Q: The target is a DUF2750 domain-containing protein from Actinomycetes, possibly just one domain of it: MSQSGSQAAAFFREVAEHRQVWWVGDDGGSPAPETGGGQRAFPYWSSEARARRAADTWGGGLRAVSMPLDVWRERALPDLAGDGYLVGINWTGDRLVGWEFTVAEVLNRLDHALGEGPYAEGSR

The starting design is a 70-residue minibinder: EERYFERDDIDFSWLDDSGLDSEQRATLRRLIEELEALRVAAFRDESDGSWYFFVRFPGGIRHFRLPPRQ

A model of the two together, with the target as the first chain:
């Protein structure tokens, strides 16, 4: 089992528990990440501590910024999907790398973590 | 509450009907102009009154948060 799989599961568990997600930014908003091949990803973190470490790694005075889970789920993610963005999950390390999922994949995993998926009965 | 704009439709007349206060409107105008925004999605979280903006510009998308005004 890879470390990446554990980190992805931790993301959804922590977001379900905290009911918030974090991103990094400053007074000019979040940085504009760019990926090769024309596909872009927007990164999020599942805790303030994770986002603070990422902001420190990124540099430039960025700070952790929170967003309520419902705002993220119902507004931010659909907006990203409309522009064809992937969702970065708990990127870490000196190069800030990690999992990238489609918005649909994120929503499915989030529904499962919240007990709201197709088979939510008996969850818990 | 939500608002969506394309660059050709971004002007400040909608702000008079938006429910944003004058400081929020000034902040949004600065963000749109300084980033040369191509699209803005704006919505208010009714639970605490924060506004969130997802702004498309030539280099990508940025997120902004305006906290509630007292």
């Amino acid at each position: 089992m890879s470390q990446s799989g554990s980190q992805a599961a931790a993301f959804f568990r922590e977001v379900a528990e905290h009911r918030q997600v974090w991103w990094v930014g400053d007074d000019g908003g979040s940085p504009a990440p760019e990926t090769g091949g024309g596909q872009r990803a927007f990164p999020y973190w599942s805790s303030e501590a994770r986002a603070r470490r990422a902001a420190d790694t990124w540099g430039g005075g960025l700070r952790a910024v929170s967003m309520p889970l419902d705002v993220w789920r119902e507004r931010a993610l659909p907006d990203l999907a409309g522009d064809g963005y992937l969702v970065g999950i708990n990127w870490t390390g000196d190069r800030l790398v990690g999992w990238e999922f489609t918005v649909a994949e994120v929503l499915n995993r989030l529904d499962h973590a919240l007990g709201e998926g197709p088979y939510a009965e008996g969850s818990r | 509450e939500e608002r969506y704009f394309e660059r050709d439709d971004i002007d400040f007349s909608w702000l008079d009907d938006s429910g944003l206060d004058s400081e929020q409107r000034a902040t949004l105008r600065r963000l749109i102009e300084e980033l040369e925004a191509l699209r803005v999605a704006a919505f208010r979280d009714e639970s605490d009154g924060s506004w969130y903006f997802f702004v498309r510009f030539p280099g990508g998308i940025r997120h902004f948060r305006l906290p509630p005004r007292q």

Where does it sit?

A: Every structure and outcome here is predicted rather than measured. The binder's strands lie across target strand residues W23, F42, Y44 and M67, a helical stretch bearing V71, R75, A76, D79 and D83, and a loop running from D27 to P33. Each mutant is compared with its parent, the best design so far.

Q: What does R39F do, in the binder's second strand?

A: It is predicted to be deleterious. R39 forms salt bridges with target D79 and D83. The mutant has no reliable placement, but losing the positive charge beside two acids is a likely cause.

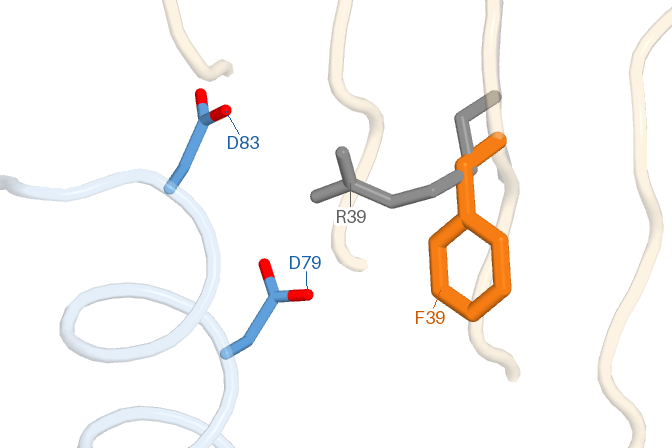
R39F beside target D79 and D83, with the old side chain gray, the new one orange and target residues blue. The close-ups each come from a single predicted structure, whose polar contacts are dashed; some don't hold up in repeat predictions, and the text doesn't count them.

Q: What about F54R, R62S and H63F, in the third and fourth strands?

A: A large predicted loss. In the parent, F54 rests on target M67, R75 and A76, and R62 hydrogen-bonds to the target's G28 backbone. H63 nestles among target W23, F42 and Y44, hydrogen-bonding to Y44. The new contacts are uncertain, and no single mutation can be blamed.

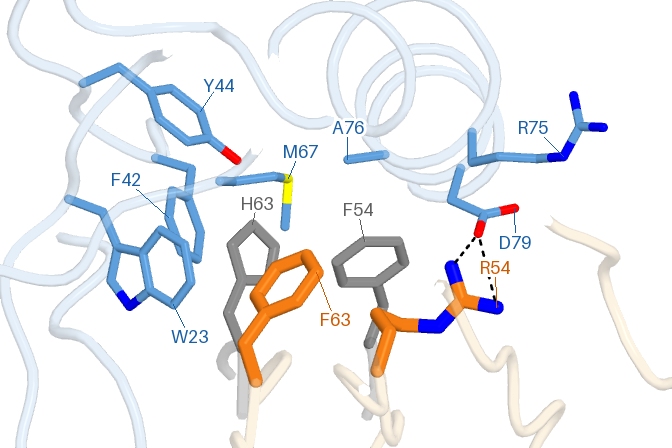
H63F and F54R with target W23, F42, Y44, M67 and R75.

Q: And I61L, in the fourth strand?

A: It is predicted to be neutral, so the parent stays. Isoleucine lies against target D83 and Y85, while leucine meets target F42, L80 and Y85. Both keep a backbone hydrogen bond to Y85, and either hydrophobic shape seems to fit.

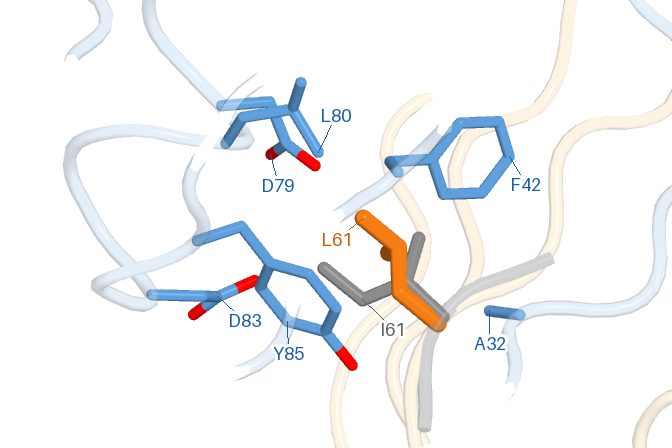
I61L among target F42, L80, D83 and Y85.

Q: Next door, what does R62L do?

A: The modelled interface deteriorates. Arginine touches target S30 as well as bonding to the G28 backbone. Leucine's position is unresolved, but its side chain cannot donate a hydrogen bond, which may matter beside this loop.

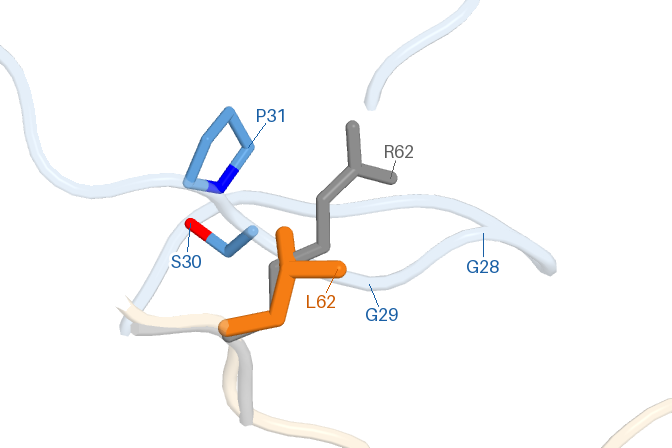
R62L beside target G28, G29, S30 and P31.

Q: How do L31Y, G60M and R65V fare together?

A: They come out far behind in the prediction. L31, in the binder's second helix, only grazes target D27. In the fourth strand, G60 brushes target R40 and Y85, and R65 leans on target W23. Added bulk or a lost W23 contact could be responsible, but there is no dependable structure to tell.

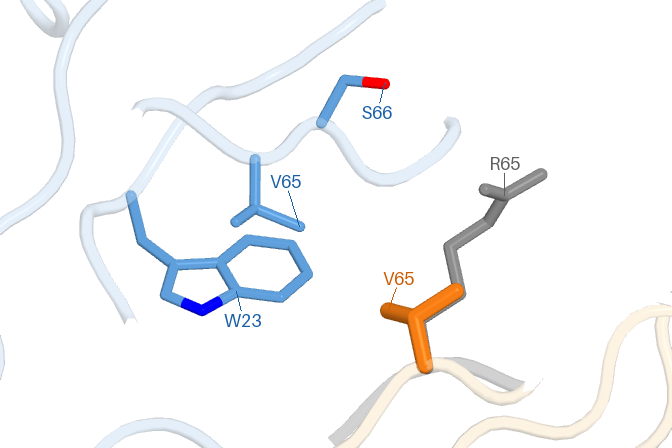
R65V with target W23, V65 and S66.

Q: What about F43W, in the second strand?

A: It is predicted to destabilize the complex. F43 lies against target V71 and R75. The larger indole may fit poorly there, though its placement is uncertain.

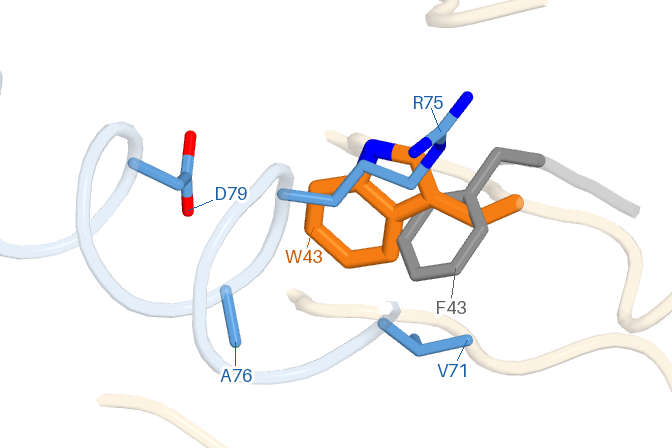
F43W with target V71, R75, A76 and D79.

Q: And F54L?

A: A predicted loss. The mutant's contacts are unclear, but leucine is still hydrophobic, which suggests that the target patch of M67, R75 and A76 prefers phenylalanine's broad, flat ring.

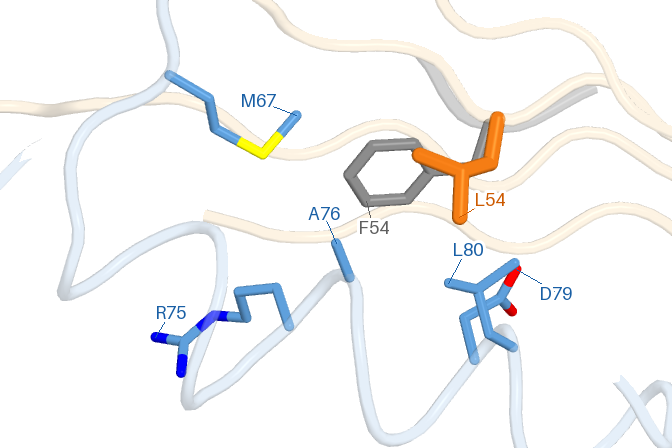
F54L with target M67, R75 and A76.

Q: What happens with R39K?

A: The prediction is essentially unchanged, and the parent keeps arginine. Lysine makes the same salt bridges to target D79 and D83, although binder G59 loses its backbone hydrogen bond to target R40. Taken with R39F, this points to positive charge as the requirement.

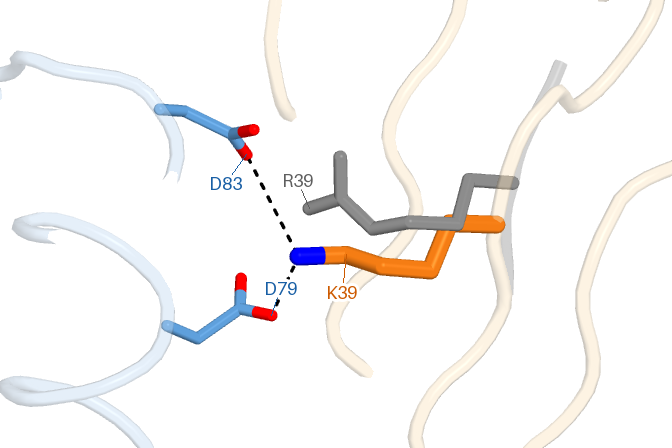
R39K beside target D79 and D83.

Q: And L28I, in the second helix?

A: It is predicted to be beneficial, and this mutant becomes the parent. Neither residue touches the target consistently, and the bond from binder G59 to target R40 disappears here too. The contacts do not explain the gain.

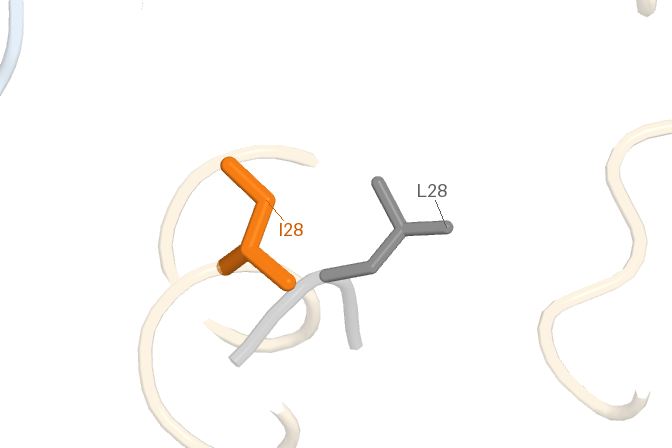
L28I, with no target residue near enough to draw.

Q: What do R56V, H63R and F64Y do?

A: The modelled interface deteriorates sharply, leaving no trustworthy arrangement. In the parent, third-strand R56 pairs with target D83, H63 sits in the target's aromatic cluster, and F64 covers target G28 and G29. Removing a salt bridge or pushing a long, charged side chain into that cluster could hurt, but the effects are not separable.

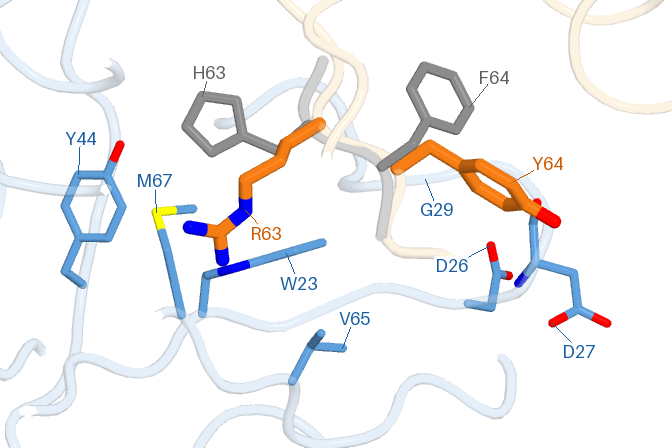
H63R and F64Y overlaid on the parent's pose, with target W23, G29, Y44 and M67.

Q: How about F43Q, R56F, F64H and R65E?

A: Together they are predicted to be strongly deleterious. The original residues touch target R75, D83, the G28–G29 pair, and W23 with V65, respectively. The new geometry is unsettled, though losing two positive charges and adding an acid may suit this partly acidic site poorly.

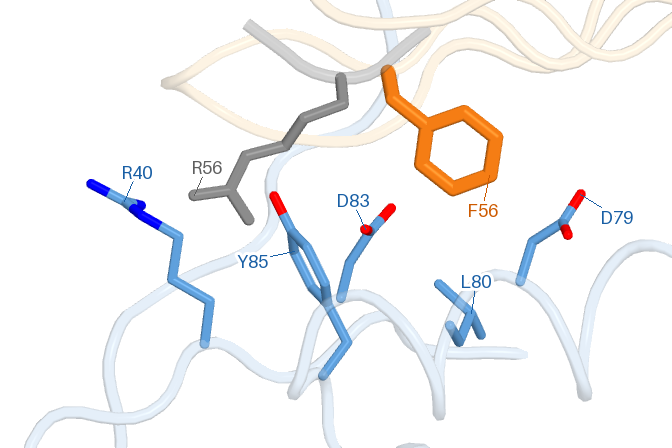
R56F with target R40, D79, D83 and Y85.

Q: And E2R, F54R and F64G?

A: This mutant falls far behind in the prediction and cannot be placed with confidence. E2, in the binder's first strand, forms a salt bridge with target R75, which arginine might instead repel. The rings facing target M67 and G28 also go, so several causes are plausible.

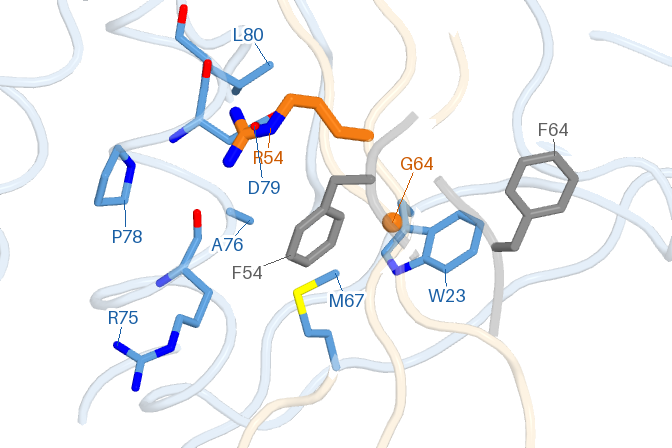
F54R and F64G overlaid on the parent's pose, with target W23, M67, R75 and A76.

Q: What about R39K, A41V, F54S and R56D?

A: They are predicted to destabilize the complex greatly, and the new contacts are unknown. R39K alone is neutral on the starting design, and binder A41 scarcely reaches target D79. Suspicion therefore falls on removing the F54 ring and putting an acid opposite target D83, though neither is isolated here.

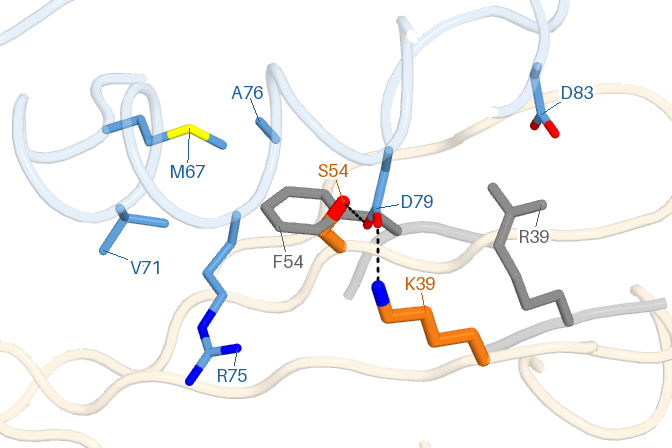
F54S and R39K with target M67, R75, D79 and D83.

Q: How do A41K, S50T, G59D and F64Y fare?

A: The modelled interface improves, and all four pass into the parent. Second-strand K41 gains a salt bridge with target D79. Y64 still covers target G28 and G29 and adds a hydrogen bond to the G28 backbone. Loop residue D59 meets target A32, where glycine only skims target R40, while position 50 has no steady contact either way. Elsewhere, binder F43 regains contact with target V71, and binder R62 lets go of target G28 and S30. The new polar bonds may explain the gain, but the credit belongs to the set.

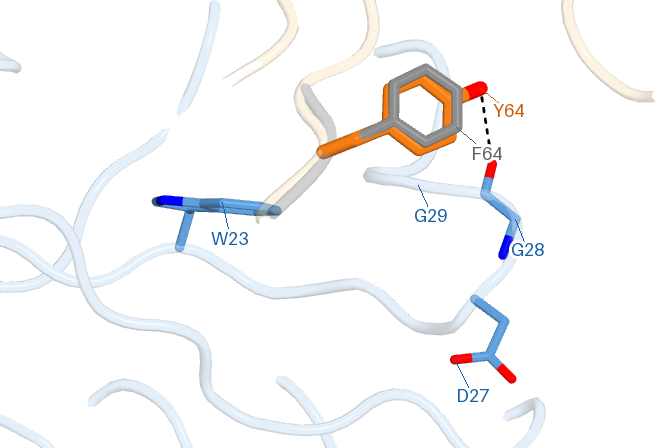
F64Y with target W23, D27, G28 and G29.

Q: What does H63V do?

A: It brings a large predicted loss. Besides contacting target W23, F42 and Y44, H63 pairs its backbone with that of target S30. Valine's placement is unreliable, but it offers neither a ring nor a side-chain hydrogen bond for Y44, a combination this pocket appears to favor.

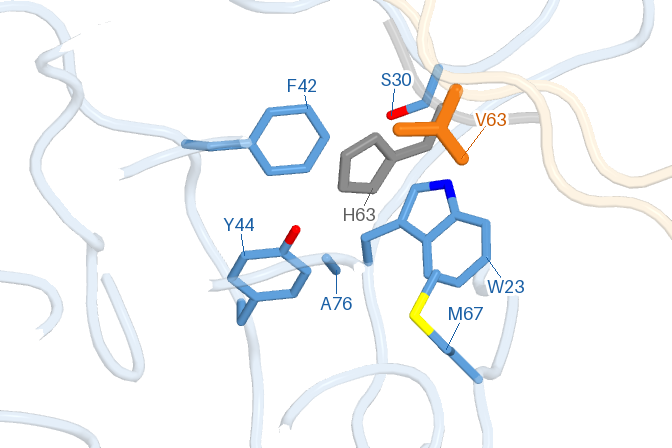
H63V among target W23, S30, F42 and Y44.

Q: And L31N?

A: A predicted gain, and it is carried forward. Leucine in the parent rests on target G28, whereas asparagine hydrogen-bonds to the backbone of target D27. A small amide probably suits the loop's exposed peptide groups better than a hydrocarbon does.

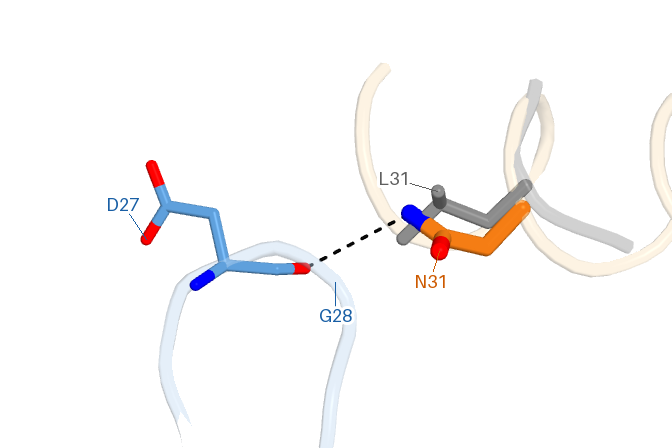
L31N beside target D27 and G28.

Q: What about R39H?

A: It is predicted to be highly deleterious. The salt bridges to target D79 and D83 vanish, and histidine makes no lasting contact. It is shorter than arginine or lysine and mostly uncharged, so all the substitutions here fit a need for a long, positive side chain.

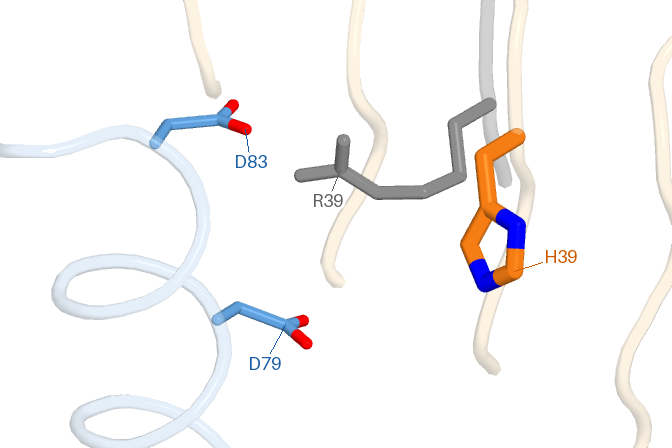
R39H beside target D79 and D83.

Q: How does F43H fare?

A: It comes out level in the prediction, so the parent stands. Histidine keeps phenylalanine's contacts with target V71 and R75, while binder E2 and H63 pick up packing against target R75 and M67, respectively. Given the tryptophan result, ring size may matter more here than hydrophobicity.

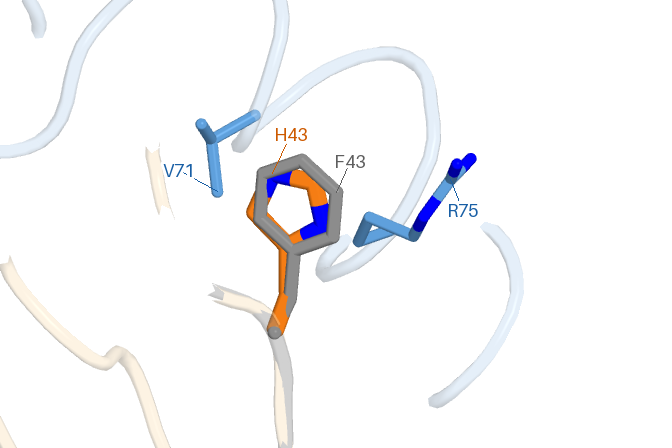
F43H beside target V71 and R75.

Q: And E2D, F43H and P67V together?

A: They are predicted to stabilize the complex, and the mutant becomes the parent. D2 keeps the salt bridge to target R75, H43 still meets target V71 and R75, and binder loop position 67 has no steady contact before or after. Binder R65 gains hydrogen bonds to the backbone and side chain of target S66. Since F43H alone is neutral, the gain probably involves E2D, P67V or the combination.

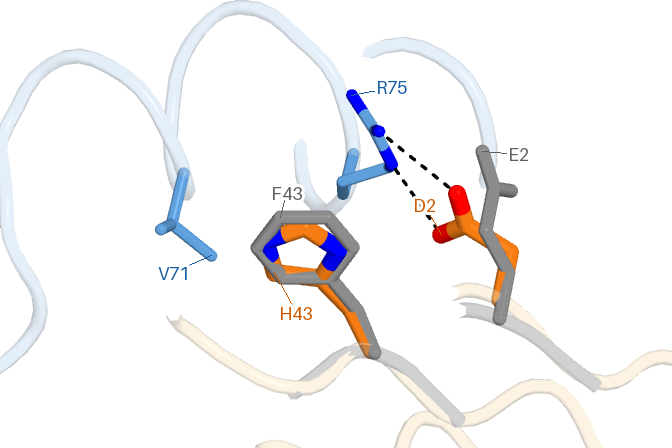
F43H and E2D with target V71 and R75.

Q: Which design is best overall?

A: The one carrying E2D, L28I, L31N, A41K, F43H, S50T, G59D, F64Y and P67V. It comes out far ahead of the start in the prediction, with a confidently modelled interface.

Its sequence is: EDRYFERDDIDFSWLDDSGLDSEQRATIRRNIEELEALRVKAHRDESDGTWYFFVRFPDGIRHYRLVPRQ

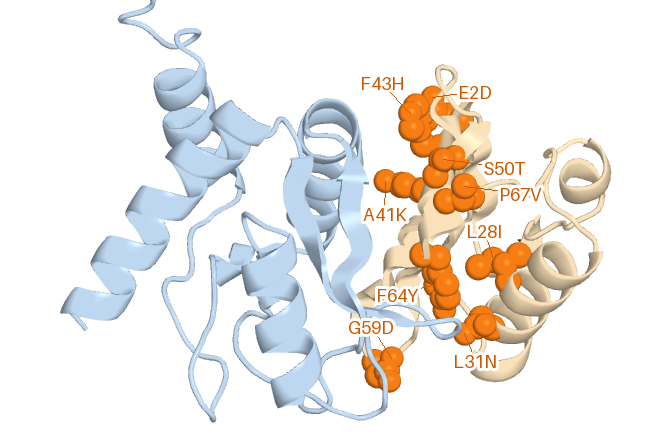
The whole final complex, with the target pale blue, the binder pale orange and side chains that differ from the start as orange spheres.

Q: So what does this target want from a binder?

A: The predictions favor two central rings: histidine at binder position 63, against target W23, F42 and Y44, and phenylalanine at 54, against target M67, R75 and A76. Binder Y52 also covers target M67, P68 and V71, but is untested. Phenylalanine or histidine serves at 43, and isoleucine or leucine at 61.

Around these, they favor complementary charge: arginine or lysine at 39, facing target D79 and D83. Binder K41 and R56 join those salt bridges, and an acid at 2 meets target R75, though the evidence for these comes only from combined mutations. Along the target's D27–S30 loop, they favor side chains that hydrogen-bond to backbone: asparagine at 31, arginine at 62 and possibly tyrosine at 64.

They disfavor an uncharged ring at 39, tryptophan at 43, leucine at 62, and giving up the ring at 54 or 63.